User: The target is the arginine repressor from Pseudomonadota.

Target sequence: MRPCRNFMHQHAPPRPDHSAPARREALRRIIAGGGIGRQRDLVRLLGRAGYRATQSSVSRDLRELGVAKQGDHYVLPAAAAPAPLDFAAVAAFVRGIEPAGPCLTVIRTGIGSAQSVAIVLDRAAWPECVGTLSGDDTIFVATRDRSAQRRLLTRLRQHFRV

Starting binder: SIEELFNRNHRIDPKAAKALDKAFKEIGEEELEEKMEALLFGSGSPEIKSLSKEEKKELVRIAFREYSKVLSEKGKKKLEKVFKRIEKKISS

Predicted structure:
Amino acid sequence: MRPCRNFMHQHAPPRPDHSAPARREALRRIIAGGGIGRQRDLVRLLGRAGYRATQSSVSRDLRELGVAKQGDHYVLPAAAAPAPLDFAAVAAFVRGIEPAGPCLTVIRTGIGSAQSVAIVLDRAAWPECVGTLSGDDTIFVATRDRSAQRRLLTRLRQHFRV
Amino acid sequence: SIEELFNRNHRIDPKAAKALDKAFKEIGEEELEEKMEALLFGSGSPEIKSLSKEEKKELVRIAFREYSKVLSEKGKKKLEKVFKRIEKKISS
């Protein structure tokens, strides 16, 4: 399932960063999740997270991060562990979360805050989030069906306490 | 310009096309209208509050053009009906 991303976000939230540092941070999070043993799976998962990746770029990223194999899967050195996702830092910006029909969830934020919240959602890469559309203080999140919508609402309310 | 305002504040993931099309088709027209009004105009930001009626109509037309790029024909027709009602409210 493709993670939520916002590609037309300007001013308050920028467009997705396609630079090598941003791709490396996404790769760090994928490897920290564990269970990945093939470089082509890293390329595929980076693509699902919204990054353009090739086997050559992933190979460079693995060297930069100091990634090794332990048995049959990639591991990060302990010093390279990713920073925790900072839901707490953006929780104060969230004003409300509500379903809208069976496949849309609307997140209301403070004025100009939608991008800060959307960036954290994009980085979480939740499988329920299959697409977003955002404005200045509003995020529409699409889910595949109502079951995914209910799971997304649970995750959102758990992290944002609204 | 209104185009620049839209591009600064609004974003849609083109890979989300199927999911957004389904979501817009499955929500009721009145509820979609309400959520779209909130998305485009609900913030009360100074940039939005300062827009004239004609500038607000232009924002609606730009949003329709951009969001329609990712919708099926049925999704486009539904969005068109919703945005025409929003534009009519701006005019009244």
């Amino acid at each position: 399932m493709r993670p939520c991303r916002n590609f037309m976000h300007q001013h308050a939230p920028p467009r997705p960063d396609h630079s090598a540092p941003a791709r490396r941070e996404a790769l760090r999070r994928i490897i920290a999740g564990g269970g990945i043993g093939r470089q082509r799976d890293l390329v595929r998962l980076l693509g699902r997270a919204g990054y353009r990746a090739t086997q050559s770029s992933v190979s460079r990223d693995l060297r930069e991060l100091g990634v090794a194999k332990q048995g049959d899967h990639y591991v990060l050195p302990a010093a390279a562990a990713p920073a925790p996702l900072d839901f707490a830092a953006v929780a104060a910006f969230v004003r409300g979360i509500e379903p809208a029909g069976p496949c849309l969830t609307v997140i209301r934020t403070g004025i100009g805050s939608a991008q800060s919240v959307a960036i954290v959602l994009d980085r979480a890469a939740w499988p329920e989030c299959v697409g977003t559309l955002s404005g200045d203080d509003t995020i529409f999140v699409a889910t595949r069906d109502r079951s995914a919508q209910r799971r997304l609402l649970t995750r959102l309310r758990q992290h944002f306490r609204v | 310009s209104i185009e620049e305002l839209f591009n600064r504040n609004h974003r849609i993931d083109p890979k989300a096309a199927k999911a957004l099309d389904k979501a817009f088709k499955e929500i009721g027209e009145e509820e979609l209208e309400e959520k779209m009004e909130a998305l485009l105009f609900g913030s009360g930001s100074p940039e939005i509050k300062s827009l004239s009626k004609e500038e607000k109509k232009e924002l609606v037309r730009i949003a329709f053009r951009e969001y329609s790029k990712v919708l099926s024909e049925k999704g486009k027709k539904k969005l068109e009906k919703v945005f025409k009602r929003i534009e009519k409210k701006i005019s009244s």

Reply: All structures and binding outcomes here are computed predictions, not measurements.

User: What happens with glutamine in place of the binder's Glu26?

Reply: Predicted binding is greatly reduced. Either residue, in helix 2, rests against target Pro102, while binder Ser43 shifts from target Asp136 to Asp137. The edit removes a negative charge, but the contacts don't explain so large a drop.

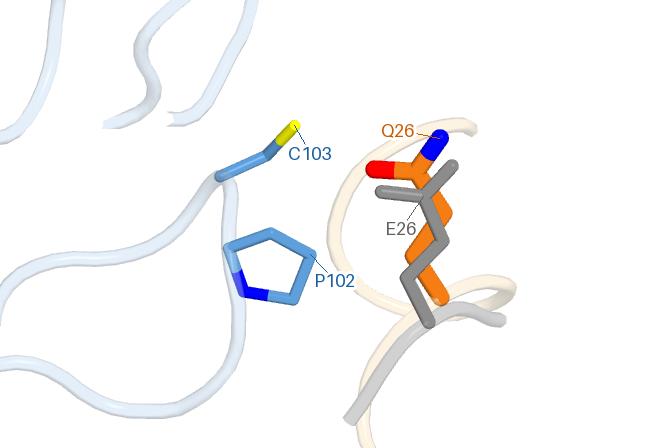
Glutamine in place of Glu26 near target Pro102 and Cys103, with the old side chain gray, the new orange and target residues blue. Dashes in these pictures mark polar contacts in a single prediction; the text follows the consensus of the predictions, so the two can differ.

User: How about phenylalanine in place of Ile12, tryptophan in place of Lys15 and asparagine in place of Ser43?

Reply: Predicted binding is essentially unchanged, so the starting design remains the incumbent. Loop residue Phe12 keeps target Leu133 and adds Phe7, while Trp15 in helix 2 reaches target Met1. Asn43, in another loop, trades target Asp136 for Ile111 and hydrogen bonds to Arg108 and Asp137. Extra contacts bring no net gain.

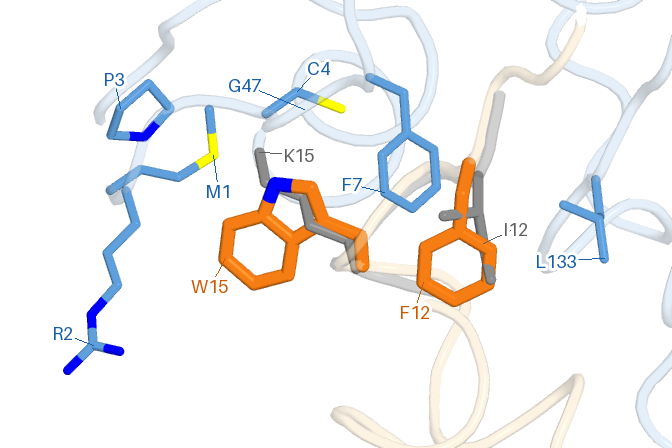
Phenylalanine in place of Ile12 and tryptophan in place of Lys15, with target Met1, Phe7 and Leu133.

User: And serine in place of Arg11, with tryptophan in place of Lys22?

Reply: This ranks far worse. Ser11 keeps the loop's backbone pairing with target Ser134 and adds a hydrogen bond to it. Trp22, in helix 2, still touches target Cys103 but loses lysine's bond to the Arg144 backbone. That loss, or removing two positive charges, may be responsible.

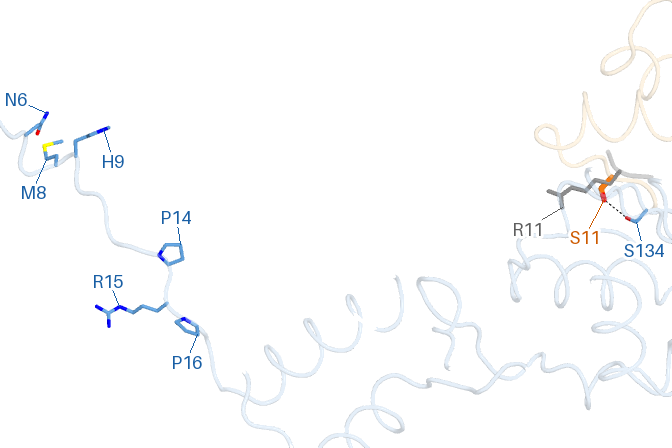
Serine in place of Arg11, with target Ser134.

User: What about asparagine in place of Asp13 and isoleucine in place of Glu37?

Reply: Predicted binding is improved, making this the incumbent. Asp13 only grazed target Thr132, whereas Asn13 pairs backbones with it and hydrogen-bonds to target Asp122. A neutral amide plausibly suits that acidic neighbor better. Binder Asn9 and Arg11 also gain target Gln115. Ile37, in helix 3, has no lasting target contact, and its share is unknown.

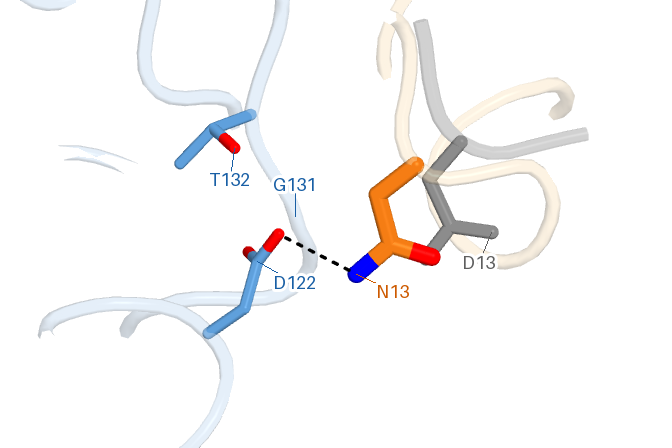
Asparagine in place of Asp13, with target Asp122, Gly131 and Thr132.

User: Tyrosine in place of Glu31, asparagine in place of Leu39 and tyrosine in place of Gly42?

Reply: By the model, this is much less likely to bind. In helix 3, Tyr31 gains a hydrogen bond to target Glu98, but Asn39 loses target Leu133 and Ser134, keeping Thr138 and Phe140. Loop position 42 hardly meets the target either way. A polar residue on that largely hydrophobic patch is a likely cost.

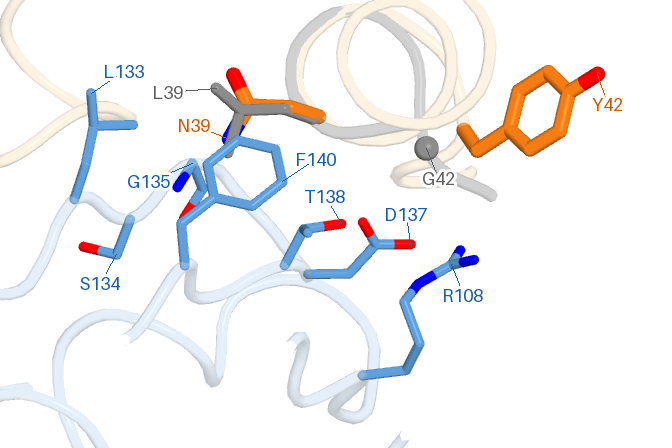
Asparagine in place of Leu39 and tyrosine in place of Gly42, with target Arg108, Leu133 and Phe140.

User: What of aspartate in place of Asn13 and valine in place of Ala19?

Reply: The design falls far below the incumbent. Asp13 keeps its backbone pairing with target Thr132, but puts a negative charge beside target Asp122 and loses the hydrogen bond there. Val19, in helix 2, adds target Ala142 to its Val130 contact.

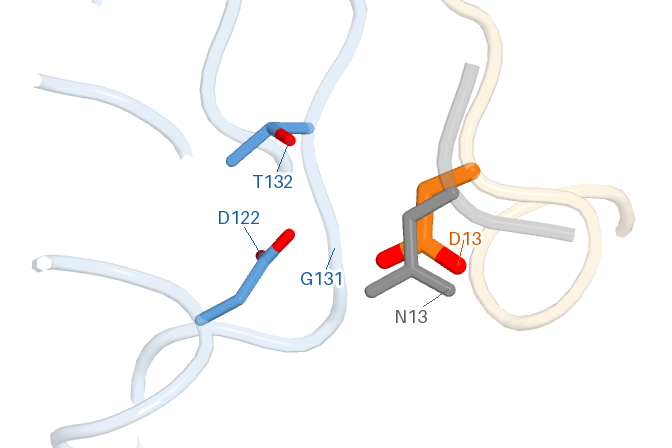
Aspartate in place of Asn13, with target Asp122 and Thr132.

User: And valine in place of Ala19 alone?

Reply: It ranks worse, though less severely, suggesting that Asp13 added harm of its own. Valine touches target Ala142 and Thr143 as well as Val130, while binder Ser43 loses target Ile111. Its branched side chain may crowd this spot or suit the helix less well.

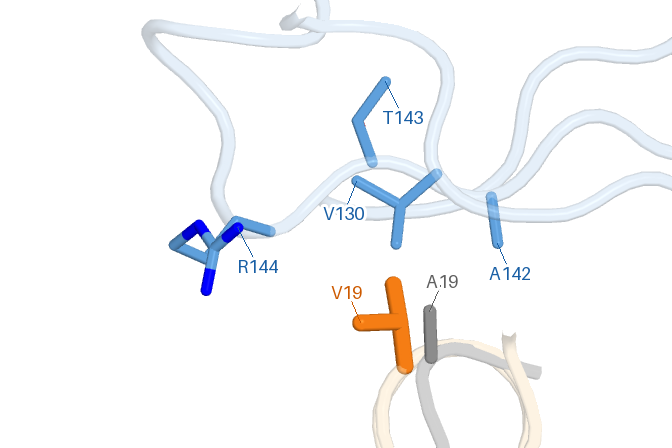
Valine in place of Ala19, with target Val130, Ala142 and Thr143.

User: What does tyrosine in place of Arg8 do?

Reply: It is predicted to weaken binding. This helix 1 position keeps its backbone hydrogen bond to target Gln115, but binder Arg11 loses Gln115 and binder Ser43 loses target Ile111. The effect may be indirect, through charge or loop placement.

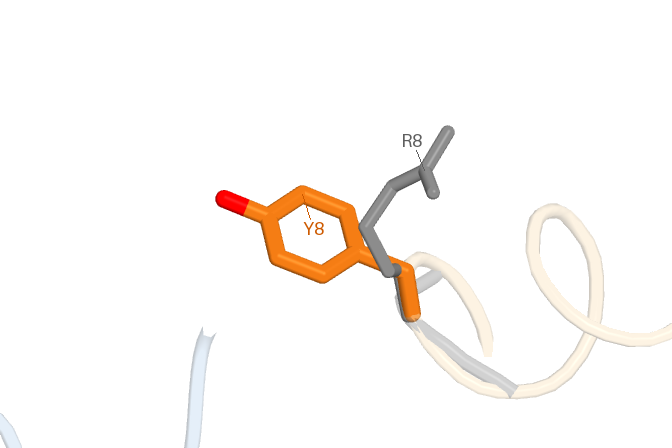
Tyrosine in place of Arg8, with no target residue close enough to draw.

User: Glutamine in place of Arg11, isoleucine in place of Ala16 and glutamate in place of Leu20?

Reply: Predicted binding drops sharply, and the model finds no reliable binding arrangement. In the incumbent, Arg11 forms a salt bridge with target Asp122. From helix 2, Ala16 lies against target Gly131, and Leu20 against Leu133 and Ala142. Lost charge pairing, crowding or a buried acid could each contribute.

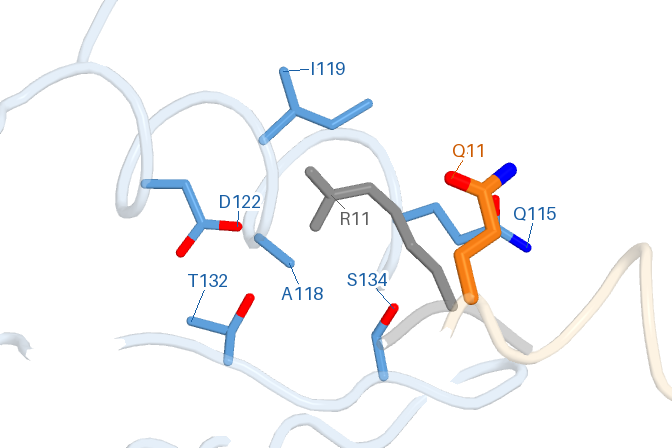
Glutamine in place of Arg11, overlaid on the incumbent's pose, with target Gln115, Ile119 and Asp122.

User: How about phenylalanine in place of His10, serine in place of Ala23 and leucine in place of Phe83?

Reply: The ranking is much worse. Loop position 10 still touches target Gly135, and position 83, in helix 6, makes no lasting target contact. Ser23, in helix 2, adds a hydrogen bond to the target's Cys103 backbone, but binder Leu20 and Phe24 lose target Ala142 and Leu104, respectively. Disturbed hydrophobic packing may outweigh the new bond.

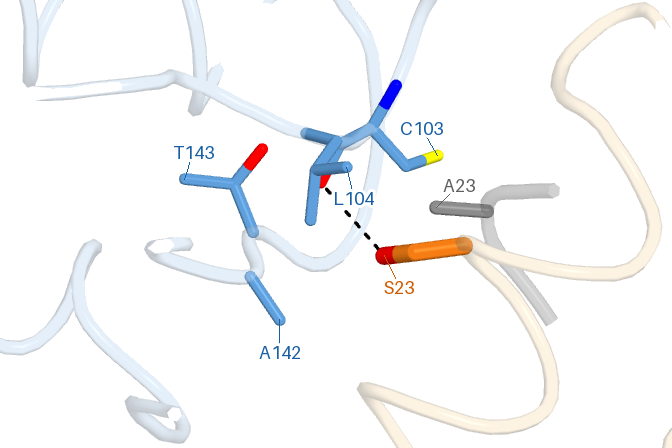
Serine in place of Ala23, with target Cys103, Leu104 and Ala142.

User: Glutamine in place of Arg11, with serine in place of Leu39?

Reply: Binding is predicted to be far weaker. Gln11 retains only the backbone pairing with target Ser134, giving up Gln115, Ile119 and the Asp122 salt bridge. Binder Asn13 loses its Asp122 bond too. Ser39 no longer reaches target Leu133 or Ser134. Two parts of the interface suffer, so blame cannot be divided.

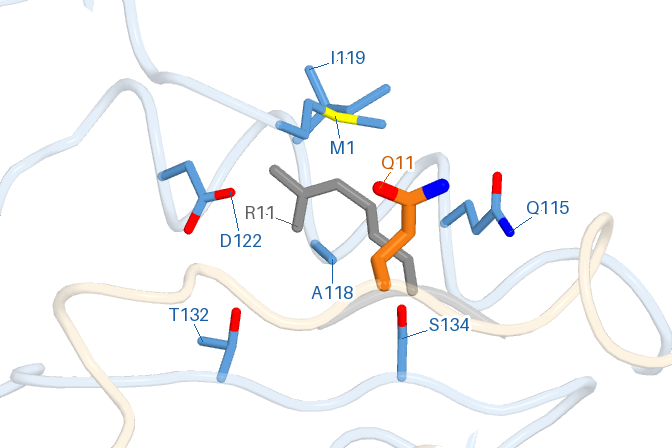
Glutamine in place of Arg11, with target Ile119, Asp122 and Ser134.

User: What about arginine in place of Asn13, leucine in place of Ile27 and methionine in place of Tyr67?

Reply: This ranks far worse, although Arg13 forms a salt bridge with target Asp122. Loop residue Leu27 keeps target Ala100 but loses Gly101, and Met67, in helix 5, still meets target Leu133. Binder Glu31 and Lys35 lose target Ala100, and binder Phe24 loses target Leu104. Looser packing there may cost more than the charge pair gains.

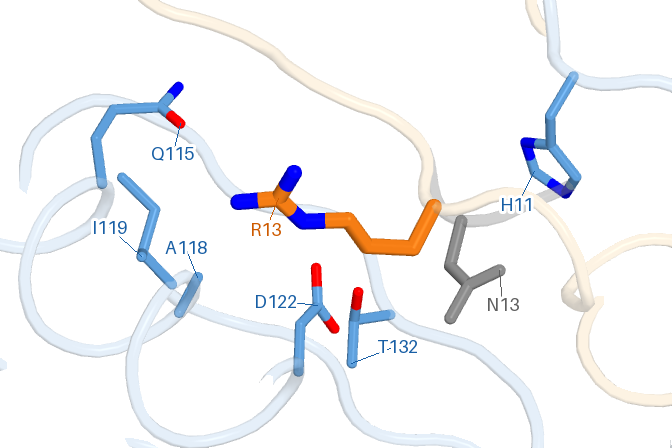
Arginine in place of Asn13, with target Asp122 and Thr132.

User: And leucine in place of Ala17?

Reply: The model finds this more likely to bind, and it becomes the incumbent. Alanine had no lasting target contact, but leucine reaches from helix 2 to target Leu133, and binder Ala16 gains target Thr132. Fuller hydrophobic cover of Leu133 probably outweighs the contacts lost with target Gly101, Leu104 and Ile111.

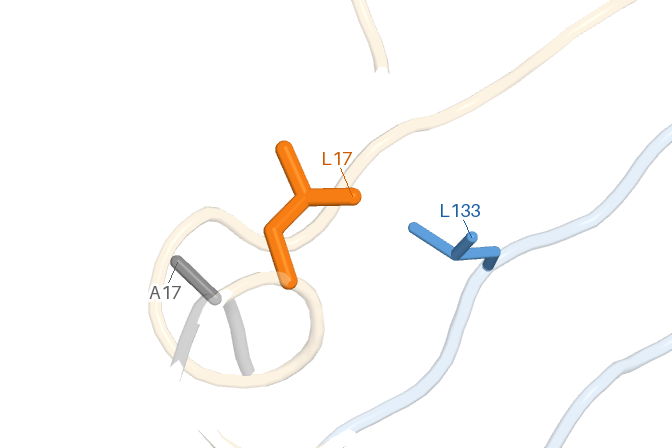
Leucine in place of Ala17, with target Leu133.

User: Serine in place of Gly28, aspartate in place of Glu29 and phenylalanine in place of Leu71?

Reply: Predicted binding is improved, and all three edits carry forward. Positions 28 and 71 lie in loops and 29 in helix 3, none in steady contact with the target before or after. Binder Phe24 regains target Leu104, perhaps through a change in the binder's own packing, but no single edit can be credited.

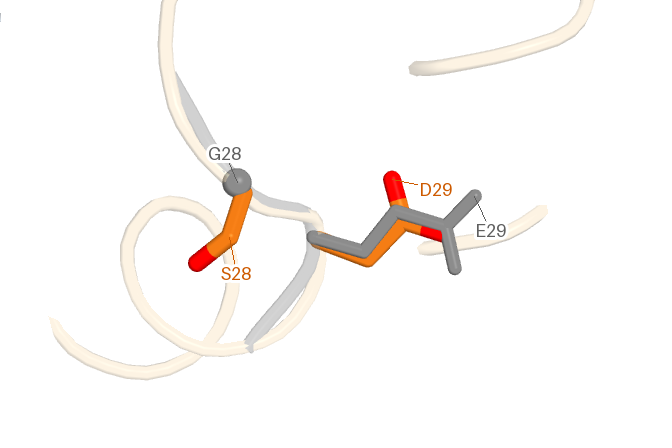
Serine in place of Gly28 and aspartate in place of Glu29, with no target residue close enough to draw.

User: What about asparagine in place of each of Arg11, Lys15 and Gly42?

Reply: Predicted binding is greatly reduced. Positions 15 and 42 only brush the target, before and after. Asn11 keeps just the backbone pairing with target Ser134, and binder Asn13 loses target Asp122 and Thr132. Arginine's reach and charge may steady this whole loop.

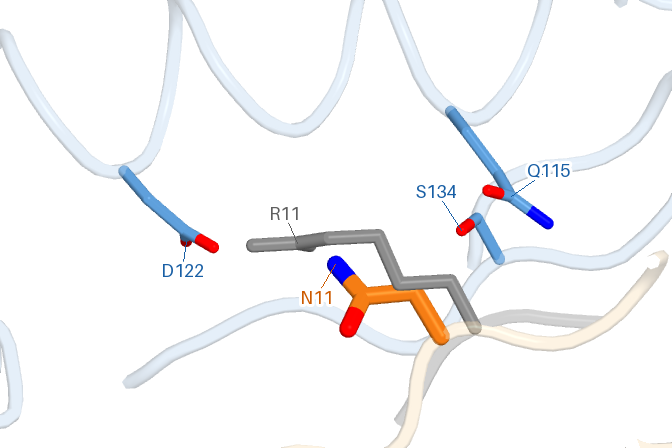
Asparagine in place of Arg11, with target Gln115, Asp122 and Ser134.

User: Tyrosine in place of Asn9, serine in place of Asn13 and asparagine in place of Ala16?

Reply: This ranks well below the incumbent, by a large margin. Tyr9, in helix 1, gains target Asp136, but Ser13 loses target Asp122. Asn16 gives up alanine's close fit against target Gly131 and Thr132, and binder Leu17 loses target Leu133. A larger residue at 16 may push helix 2 away.

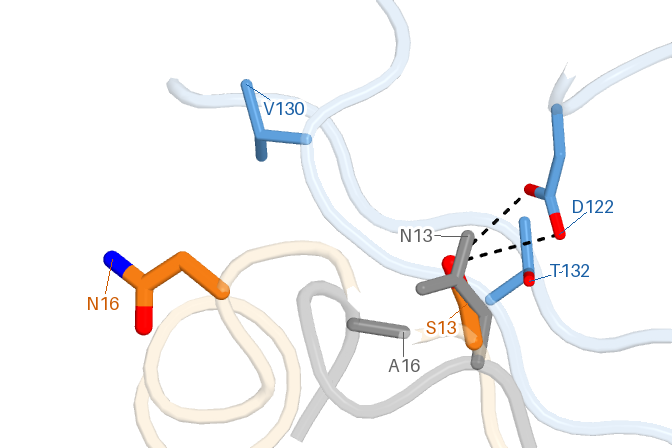
Serine in place of Asn13 and asparagine in place of Ala16, with target Asp122, Val130 and Thr132.

User: Which design is best overall, and what does this target want?

Reply: The best carries Asn13, Leu17, Ser28, Asp29, Ile37 and Phe71. It ranks far better than the start, with a confidently predicted interface.

Its sequence: SIEELFNRNHRINPKALKALDKAFKEISDEELEEKMIALLFGSGSPEIKSLSKEEKKELVRIAFREYSKVFSEKGKKKLEKVFKRIEKKISS

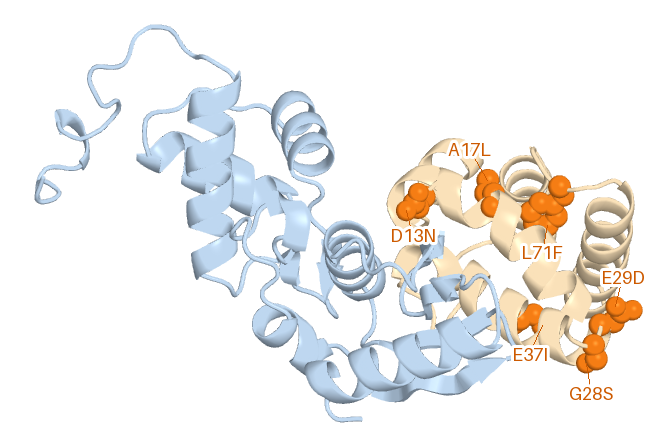
The final complex, with the target pale blue, the binder pale orange and side chains that differ from the start as orange spheres.

The predictions favor a binder loop that pairs backbones with target Thr132 and Ser134, with long, positive Arg11 and neutral Asn13 meeting target Asp122. They also favor hydrophobic cover of target Leu133 by binder Ile12, Leu17, Leu20, Leu39 and Tyr67, and of target Phe140 by binder Phe24, Met36 and Leu39. Small alanines appear to suit binder positions 16, 19 and 23. Binder Lys22 bonds to the target's Arg144 backbone, and binder Lys35 pairs with target Glu98.

The predictions argue against glutamine at binder position 26, tyrosine at 8 and valine at 19, each tested alone. Evidence from combined edits also disfavors an acid at 13, replacing Arg11, and polar residues at 20 or 39. Extra contacts alone do not ensure better predicted binding.